Substitutions in a nanobody designed against S-ribosylhomocysteine lyase

Target, S-ribosylhomocysteine lyase from Eubacteriales: MKSNVESFQLDHTKVKAPYVRKCCVLDGKNGDKVTKFDLRFLQPNKEVFETNAIHGLEHLLATFLRDNMDGVIDLSPMGCRTGYYLIMWGDVEPSYVKAGLEKSLEMVLVAENIPAASEEECGNYRDLSLEGAQKYARKVLEEGFSLNIYGEK

Starting nanobody, numbered sequentially along its chain: QVQLQESGGGLVQAGGSLRLSCAVSGSTVSDFVMGWYRQAPGKQREFVASIFRGGNIYYRDSVKGRFTISRDNAKNTVYLQMNSLKPEDTAVYYCNALDVSGPPSESDADYWGQGTQVTVSS

The two are predicted to dock like this:
């Protein structure tokens, strides 16, 4: 079966994580624009987040990205657990997202709590790890997010 | 085989100082993002400080200005200088080494020491 989903057209064997990739810009009928980003943390087919780490990091980044950038619509973990999709209002440049993401990850390193961690606020509140989230924040901040998804040229 | 050995813990009065050491063997300390975590009884292990390979340093807010992380590549050791200690700093302190340079197929790039007890009496 062949699908027109944009992420399925990316050759995951040729990219080098971590990177920020602009997937597409969608036009609304009234001239509004929405940009989708692939925030790839881990090397596809080689590495994977623990479930409590990707979930804890999602809660932190959902909060901190909104503190550091305008126009955040949504942040969602990828089913393959190698990164996140970010949806933004407007036609947004990858460099803006990289700067906001890296600042937000610095805030993860020093965070003392995971936001929205109660049974009332979260659908699986036991599957959250601050230490796990911080491990991956340290990893990708040390490596640095690339805007050139095929590695250095 | 990478091993981390903490030392320098002990009992100290509030306002006092301690210097923790983390000796790395089996690899070169400069290959890691090094860090200190701590765990008090009944609490989750929490971030204290980290030094990145390029020298960037991050601290938990409650220890900024009191604690200093440093790295001595010649001695293959990371330090945590703890000044103006408070009873709230009482915990087991763990050294952590995060290897970001390993092959993509390796499953565990994170090493922990056994910990050293720090007790701050009021």
């Amino acid at each position: 079966m062949k699908s027109n989903v944009e992420s399925f057209q990316l050759d995951h064997t040729k990219v080098k994580a971590p990177y920020v990739r602009k997937c597409c810009v969608l036009d609304g009928k009234n001239g509004d624009k929405v940009t989708k980003f692939d925030l790839r943390f881990l090397q596809p087919n080689k590495e994977v987040f623990e479930t409590n780490a990707i979930h804890g990091l999602e809660h932190l980044l959902a909060t901190f990205l909104r503190d550091n950038m305008d126009g955040v619509i949504d942040l969602s973990p990828m089913g393959c657990r190698t990164g996140y999709y970010l949806i933004m209002w407007g036609d947004v440049e990858p460099s803006y997202v990289k700067a906001g993401l890296e600042k937000s990850l610095e805030m993860v390193l020093v965070a003392e709590n995971i936001p929205a961690a109660s049974e009332e606020e979260c659908g699986n509140y036991r599957d959250l790890s601050l230490e796990g989230a911080q491990k991956y924040a340290r990893k990708v901040l040390e490596e640095g997010f690339s805007l050139n998804i095929y590695g250095e040229k | 085989q990478v091993q981390l050995q903490e030392s320098g813990g002990g009992l100290v009065q509030a306002g006092g100082s301690l210097r923790l050491s983390c000796a790395v063997s089996g690899s070169t300390v400069s290959d890691f993002v090094m860090g200190w975590y701590r765990q008090a009884p009944g609490k989750q292990r929490e971030f204290v400080a980290s030094i990145f390979r390029g020298g960037n340093i991050y601290y938990r807010d409650s220890v900024k200005g009191r604690f200093t992380i440093s790295r001595d590549n010649a001695k293959n050791t990371v330090y945590l200088q703890m000044n103006s200690l408070k009873p709230e700093d009482t915990a087991v302190y763990y050294c952590n080494a995060l290897d970001v340079s390993g092959p993509p197929s390796e499953s565990d790039a994170d090493y922990w020491g056994q910990g050293t007890q720090v007790t701050v009496s009021s």

All structures and effects on binding described here were computed predictions, not measurements.

1. R53T changed a CDR2 arginine that formed a salt bridge and a backbone hydrogen bond with target Glu142. The mutant came out ahead in the prediction and became the working design. Thr53 hydrogen-bonded to Glu142 and packed against it, suggesting that a short polar side chain could serve here. The contacts did not explain the gain, since the salt bridge was gone and binder Asp61 now lay near the like-charged target Glu112.

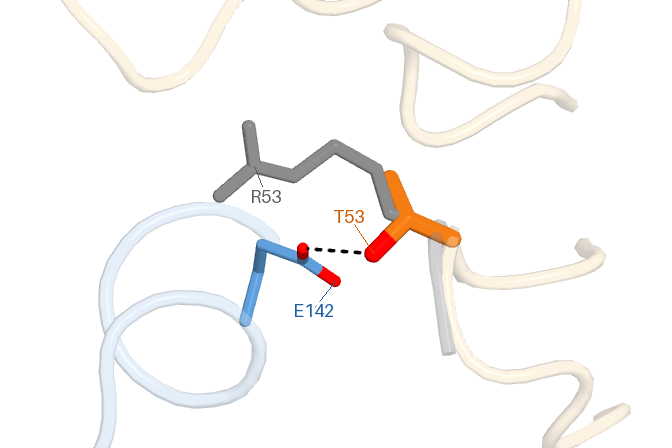
R53T beside target Glu142, with the old side chain gray, the new one orange and target residues blue. In every panel, a dashed line is a polar contact in that particular model; only those that persist from model to model count as bonds in the text.

2. S50T + V100T + D110E altered CDR2 and CDR3. Ser50 had grazed target Arg138, Val100 had packed against target Lys139 and Glu142, and Asp110 had just reached target Lys135. Predicted binding was greatly reduced, and no reliable pose emerged. The loss could not be assigned to any one substitution.

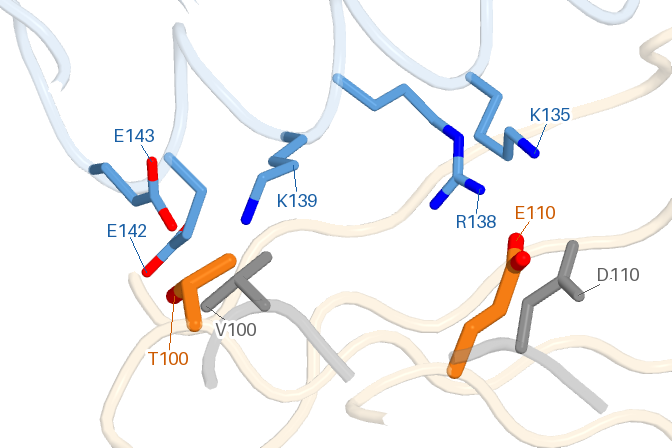
V100T and D110E with target Lys135, Arg138, Lys139 and Glu142.

3. F52L + T53R + V100P included CDR2 Phe52, which rested on target Leu109, Arg138, Leu141 and Glu142. Thr53 and Val100 also touched that glutamate. This mutant came out far behind in the prediction. The nanobody adopted a different pose, with Leu52 against target Asp67 and Met107, Arg53 paired with target Asp70, and Pro100 against target Asn68 and Met69. Losing the aromatic ring may have undermined the original site, although that change was not isolated.

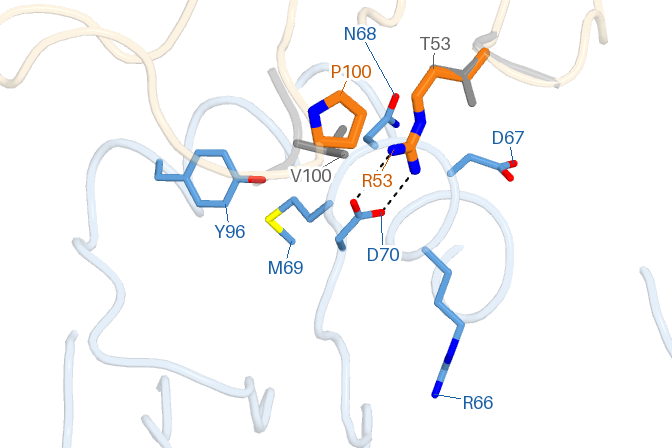
V100P and T53R near target Asn68, Met69 and Asp70, with the earlier binder overlaid on the mutant's pose.

4. S50N enlarged the CDR2 serine that lightly touched target Arg138. The predicted effect was strongly negative. Asn50 only brushed target Leu109 and Arg138, and that arginine gained a hydrogen bond from binder Tyr37 while losing one to the backbone of binder Val33. The larger amide probably disturbed the way the arginine was seated.

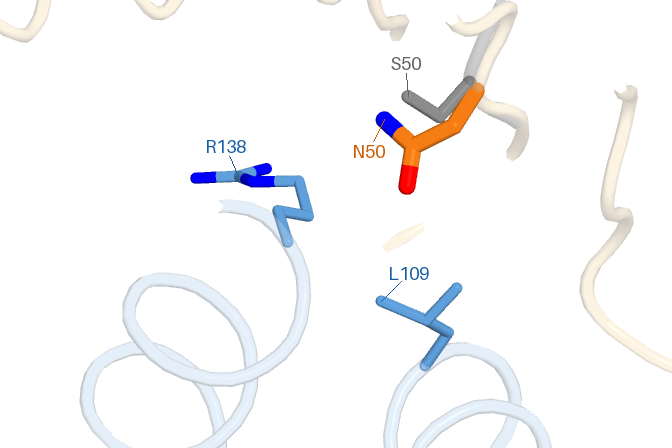
S50N with target Leu109 and Arg138.

5. F52A removed the CDR2 ring that lay across target Leu109, Arg138, Leu141 and Glu142. It was predicted to diminish binding severely, and the complex could not be modelled with confidence. A methyl group presumably left bare the nonpolar patch formed by the leucines and the stems of the charged side chains.

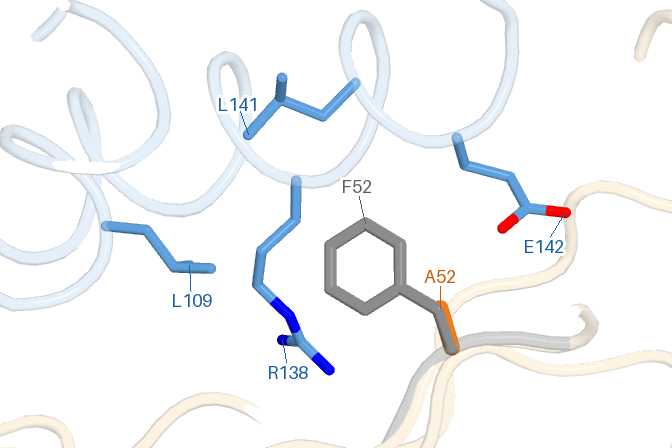
F52A overlaid on the working design's pose, with target Leu109, Arg138, Leu141 and Glu142.

6. V100H replaced the CDR3 valine that packed on target Lys139 and Glu142. Predicted binding was reduced. His100 made a backbone hydrogen bond to Lys139 and still leaned on Glu142, but no longer packed on the lysine. The larger, more polar ring may have fitted this helical surface less well than a compact aliphatic group.

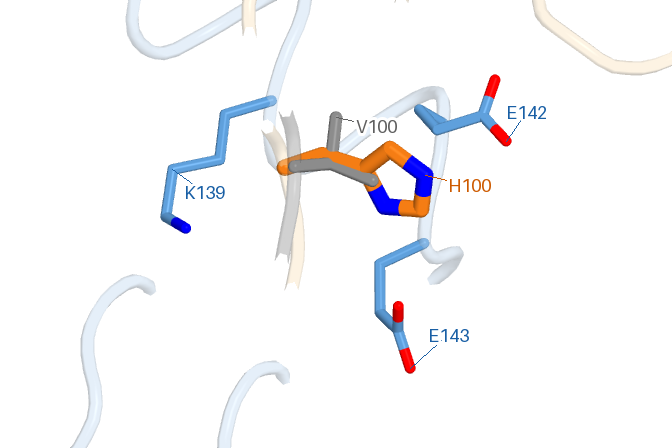
V100H with target Lys139, Glu142 and Glu143.

7. T53D exchanged the CDR2 threonine that hydrogen-bonded to target Glu142. The mutant fell far behind in the prediction, with no dependable pose. Repulsion between neighboring carboxylates was the likely cause, as both neutral threonine and positive arginine had been accommodated here.

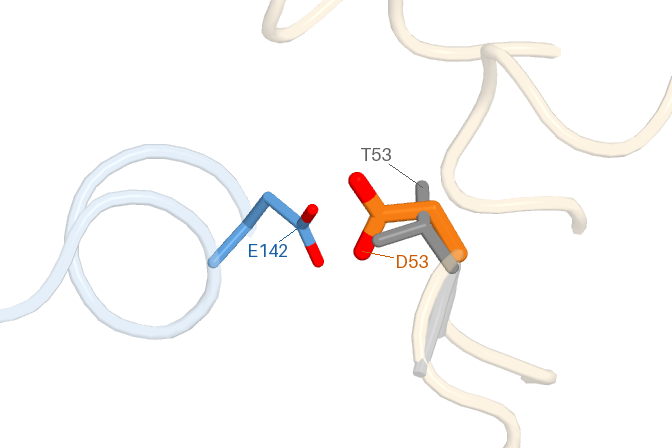
T53D overlaid on the working design's pose, beside target Glu142.

8. L98Y changed the CDR3 leucine lying against target Arg138 and Lys139. Its predicted effect was strongly negative, and the binder could not be placed reliably. The site probably required a particular shape against these long side chains, which a rigid aromatic ring could not supply.

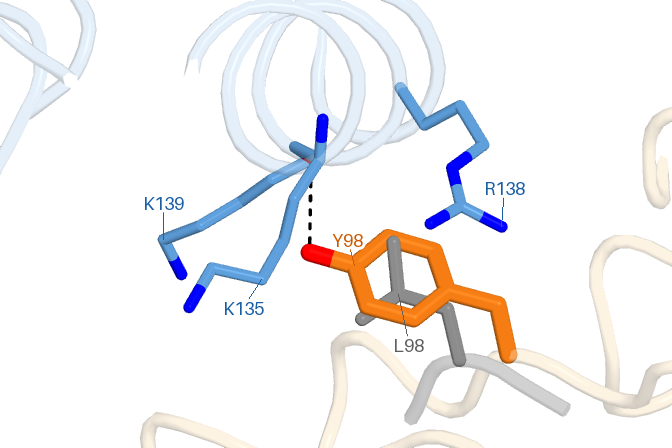
L98Y with target Lys135, Arg138 and Lys139.

9. N96Q added a methylene to the CDR3 asparagine that hydrogen-bonded to target Arg138. Predicted binding was much reduced. Gln96 kept that bond and binder Tyr37 formed another to the same arginine, so the contacts did not account for the result. The longer side chain may have been strained in a space suited to asparagine.

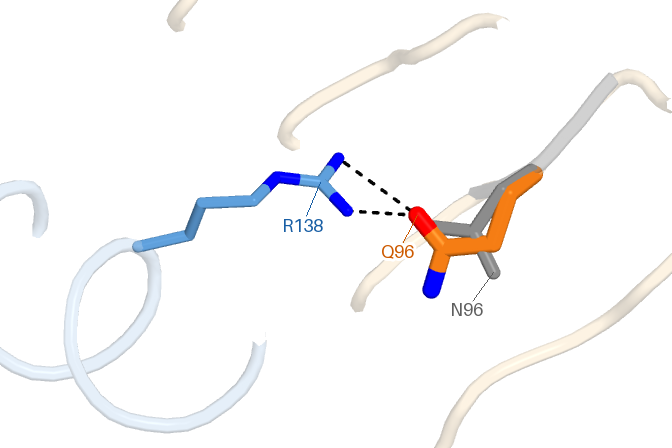
N96Q beside target Arg138.

10. D110L replaced a CDR3 aspartate in marginal contact with target Lys135. The mutant came out behind in the prediction, even though Leu110 packed on the lysine and binder Asp61 was no longer close to target Glu112. A negative charge near Lys135 may have been worth more than the added nonpolar contact.

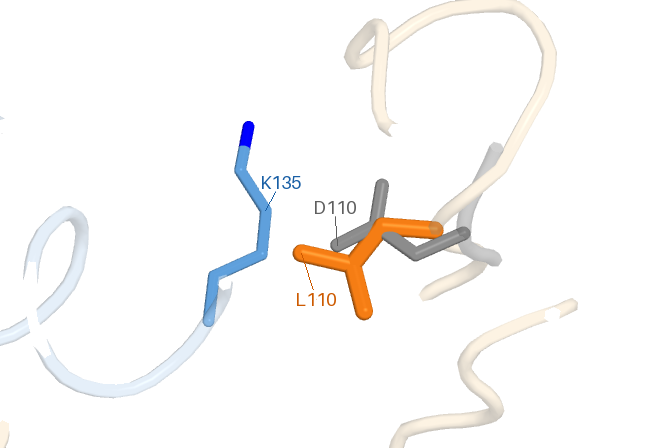
D110L beside target Lys135.

11. T53L + Y58D + P103V altered Thr53, a hydrogen-bond partner of target Glu142, and CDR2 Tyr58, which bonded to target Glu106 and packed on it and target Leu109. Pro103 in CDR3 had no consistent contact. Together they were predicted to diminish binding greatly, and no credible pose was found. Lost hydrogen bonds and an aspartate facing Glu106 were plausible causes, but could not be separated.

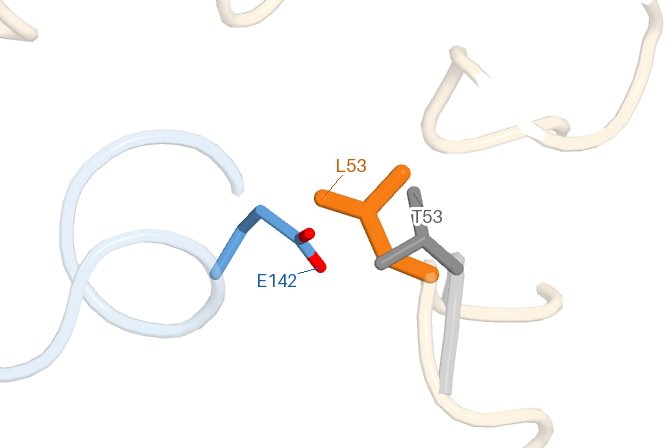
T53L overlaid on the working design's pose, beside target Glu142.

12. P104L changed a CDR3 proline that only skimmed target Glu47. Predicted binding was improved, and the mutant became the working design. Leu104 packed against target Lys135, Tyr136 and Lys139, and its backbone hydrogen-bonded to Lys135. Elsewhere in the binder, Tyr37 bonded to target Arg138 and the Val100 backbone bonded to Lys139, while Leu98 lost its packing on that lysine. Leucine probably let the loop settle onto the helix and cover the nonpolar surface of the tyrosine and lysine stems.

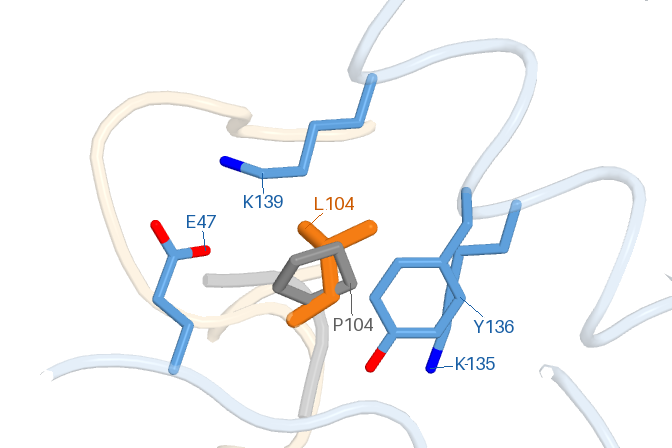
P104L with target Glu47, Lys135, Tyr136 and Lys139.

13. T53R + V100P + P103N was made on this Leu104 background. Thr53 had hydrogen-bonded to target Glu142, Val100 had packed on target Lys139 and Glu142, and Pro103 now rested on target Glu47. The combination was predicted to boost binding and was carried forward as the working design. Arg53 restored the salt bridge to Glu142, Pro100 kept the backbone bond to Lys139, and Asn103 hydrogen-bonded to the backbone of target Lys46. Binder Gly102 gained a backbone bond to Lys139, and binder Leu98 packed on it again. The loop may have become better organized, but no single substitution could be credited. T53R + V100P had also appeared in mutant 3, so their effect apparently depended on the accompanying residues.

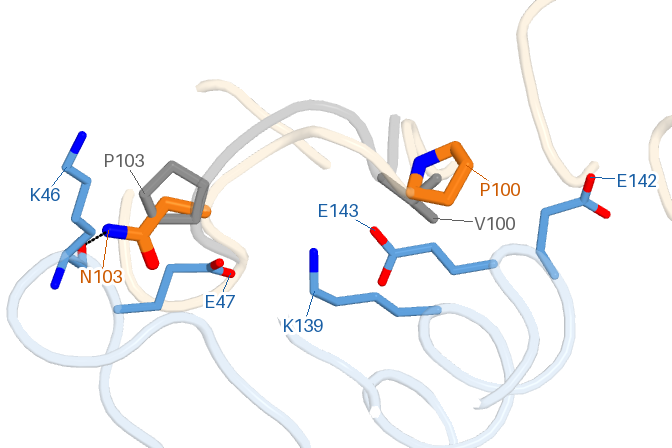
V100P and P103N with target Lys46, Glu47, Lys139 and Glu142.

14. F52M put a flexible chain in place of the CDR2 ring on target Leu109, Arg138, Leu141 and Glu142. The predicted effect was strongly negative, with no trustworthy pose. Taken with the alanine and leucine mutants, this suggested that the patch needed a broad, flat ring and that hydrophobicity alone was insufficient.

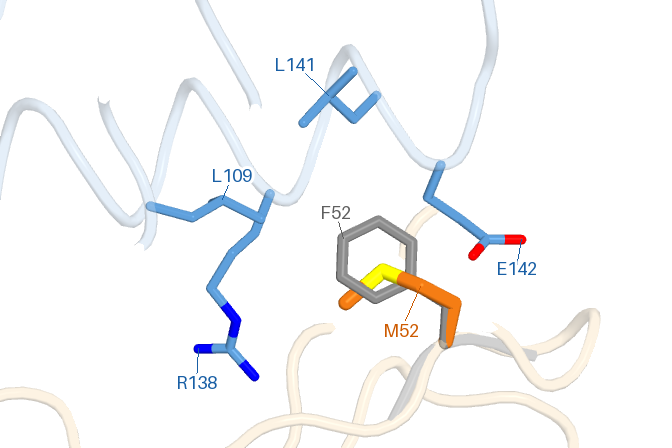
F52M overlaid on the working design's pose, with target Leu109, Arg138, Leu141 and Glu142.

15. S50E + Y59V + P100Q changed two CDR2 residues in light contact with the target, Ser50 at Arg138 and Tyr59 at Val110, along with Pro100, which engaged target Lys139 and Glu142. The mutant came out far behind in the prediction and had no well-defined pose. Although glutamate could in principle pair with Arg138, every mutant that had enlarged position 50 had fared poorly. Crowding was therefore possible, though the other substitutions may have contributed.

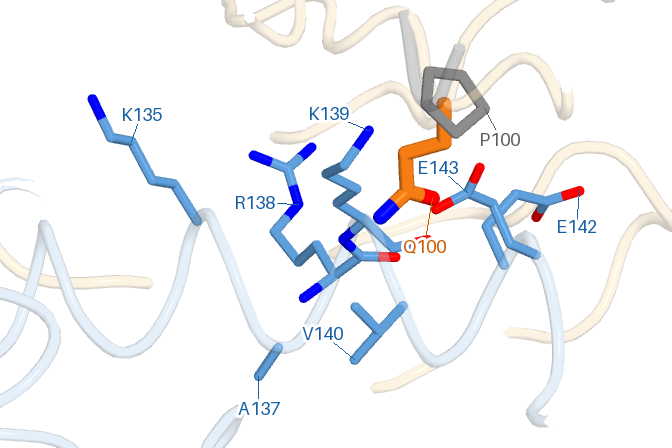
P100Q overlaid on the working design's pose, with target Lys139, Glu142 and neighboring helix residues.

16. L98M replaced the branched CDR3 side chain that now packed on target Lys135, Arg138 and Lys139. Predicted binding was sharply reduced. Met98 still touched Arg138 and Lys139 but left Lys135, and binder Val33 lost both its packing and its backbone bond to Arg138. As with tyrosine, the result pointed to a need for leucine's shape, perhaps to hold the arginine in position.

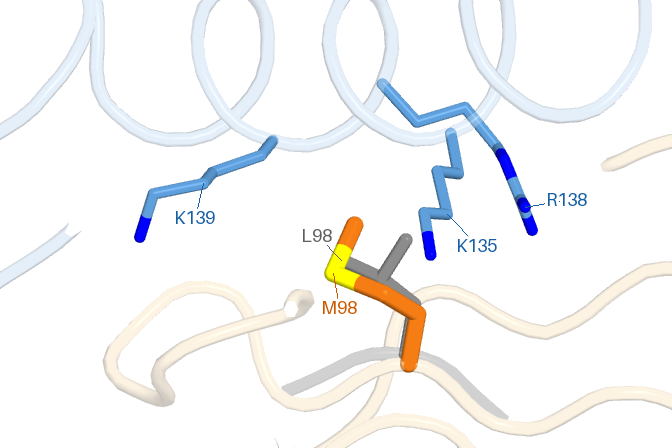
L98M with target Lys135, Arg138 and Lys139.

17. S101R changed a CDR3 serine that made only glancing contact with target Lys139. Predicted binding was essentially unchanged, and the working design was retained. Arg101 touched the lysine just as lightly, so the side chain probably pointed largely into solvent.

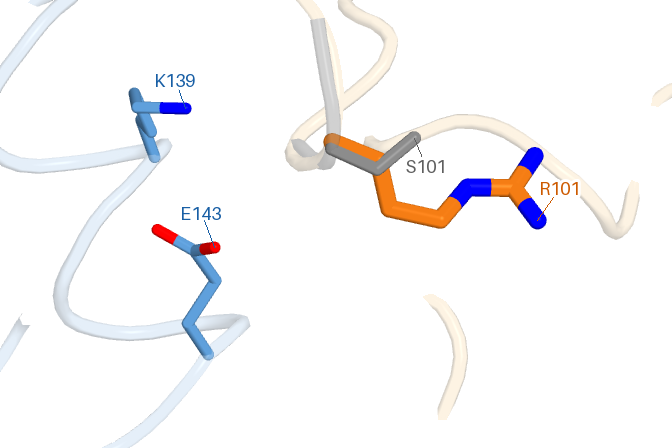
S101R with target Lys139 and Glu143.

18. S50N + R53Y + S105T altered Ser50 at the edge of target Arg138, Arg53 in its salt bridge with target Glu142, and CDR3 Ser105, which packed on target Glu50. This was predicted to diminish binding greatly, and no reliable complex was obtained. S50N alone had been very unfavorable on an earlier background and may have sufficed, leaving the effects of the other two unknown.

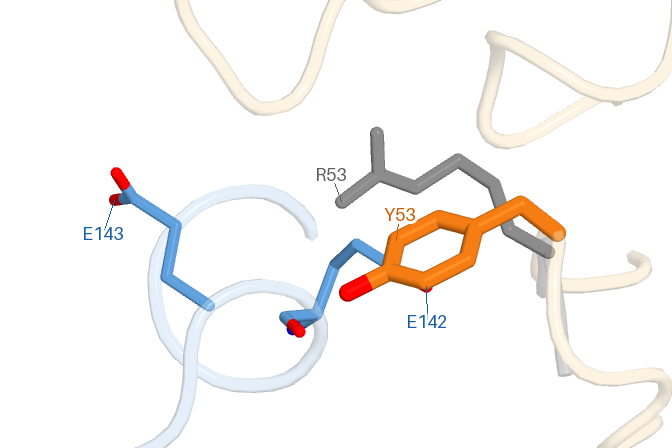
R53Y overlaid on the working design's pose, with target Glu142 and Glu143.

The best design overall was mutant 13, which had a confidently modelled interface and came out far ahead of the starting nanobody in the prediction. With Arg53 restored, it differed from the start by V100P + P103N + P104L, all in CDR3.

Final sequence: QVQLQESGGGLVQAGGSLRLSCAVSGSTVSDFVMGWYRQAPGKQREFVASIFRGGNIYYRDSVKGRFTISRDNAKNTVYLQMNSLKPEDTAVYYCNALDPSGNLSESDADYWGQGTQVTVSS

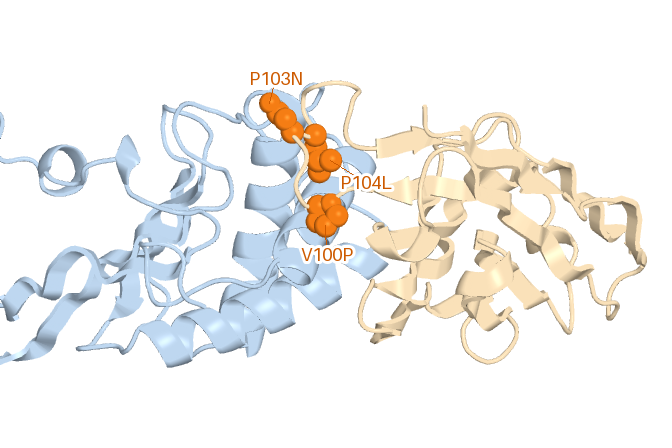
The final complex, with the target pale blue, the binder pale orange and side chains that differ from the start as orange spheres.

The predictions favored a binder that closely fitted the target helix bearing Lys135, Arg138, Lys139 and Glu142. On the binder, they called for an aromatic Phe52 over the target's Leu109 and Leu141, and for a small Ser50, a short amide at Asn96 and a branched Leu98 around target Arg138, which also bonded to the binder's Val33 backbone. Binder position 53 accepted threonine or arginine as a partner for target Glu142. In CDR3, leucine was preferred at 104 against the target's lysine stems and Tyr136, with a compact valine or proline at 100. Asn103 was favored as part of a combination, and position 101 tolerated arginine.

Around this core, binder Tyr58 and Phe47 covered the target's Glu106, Leu109 and Val110, while framework Arg45 and Arg60 paired with target Glu131 and Glu112. These contacts persisted but were not tested individually. The predictions disfavored removing the ring at binder position 52, enlarging or reshaping the side chains around target Arg138, placing an acid opposite target Glu142, and exchanging binder Asp110 for leucine. An extra hydrogen bond or packing contact did not by itself ensure better predicted binding.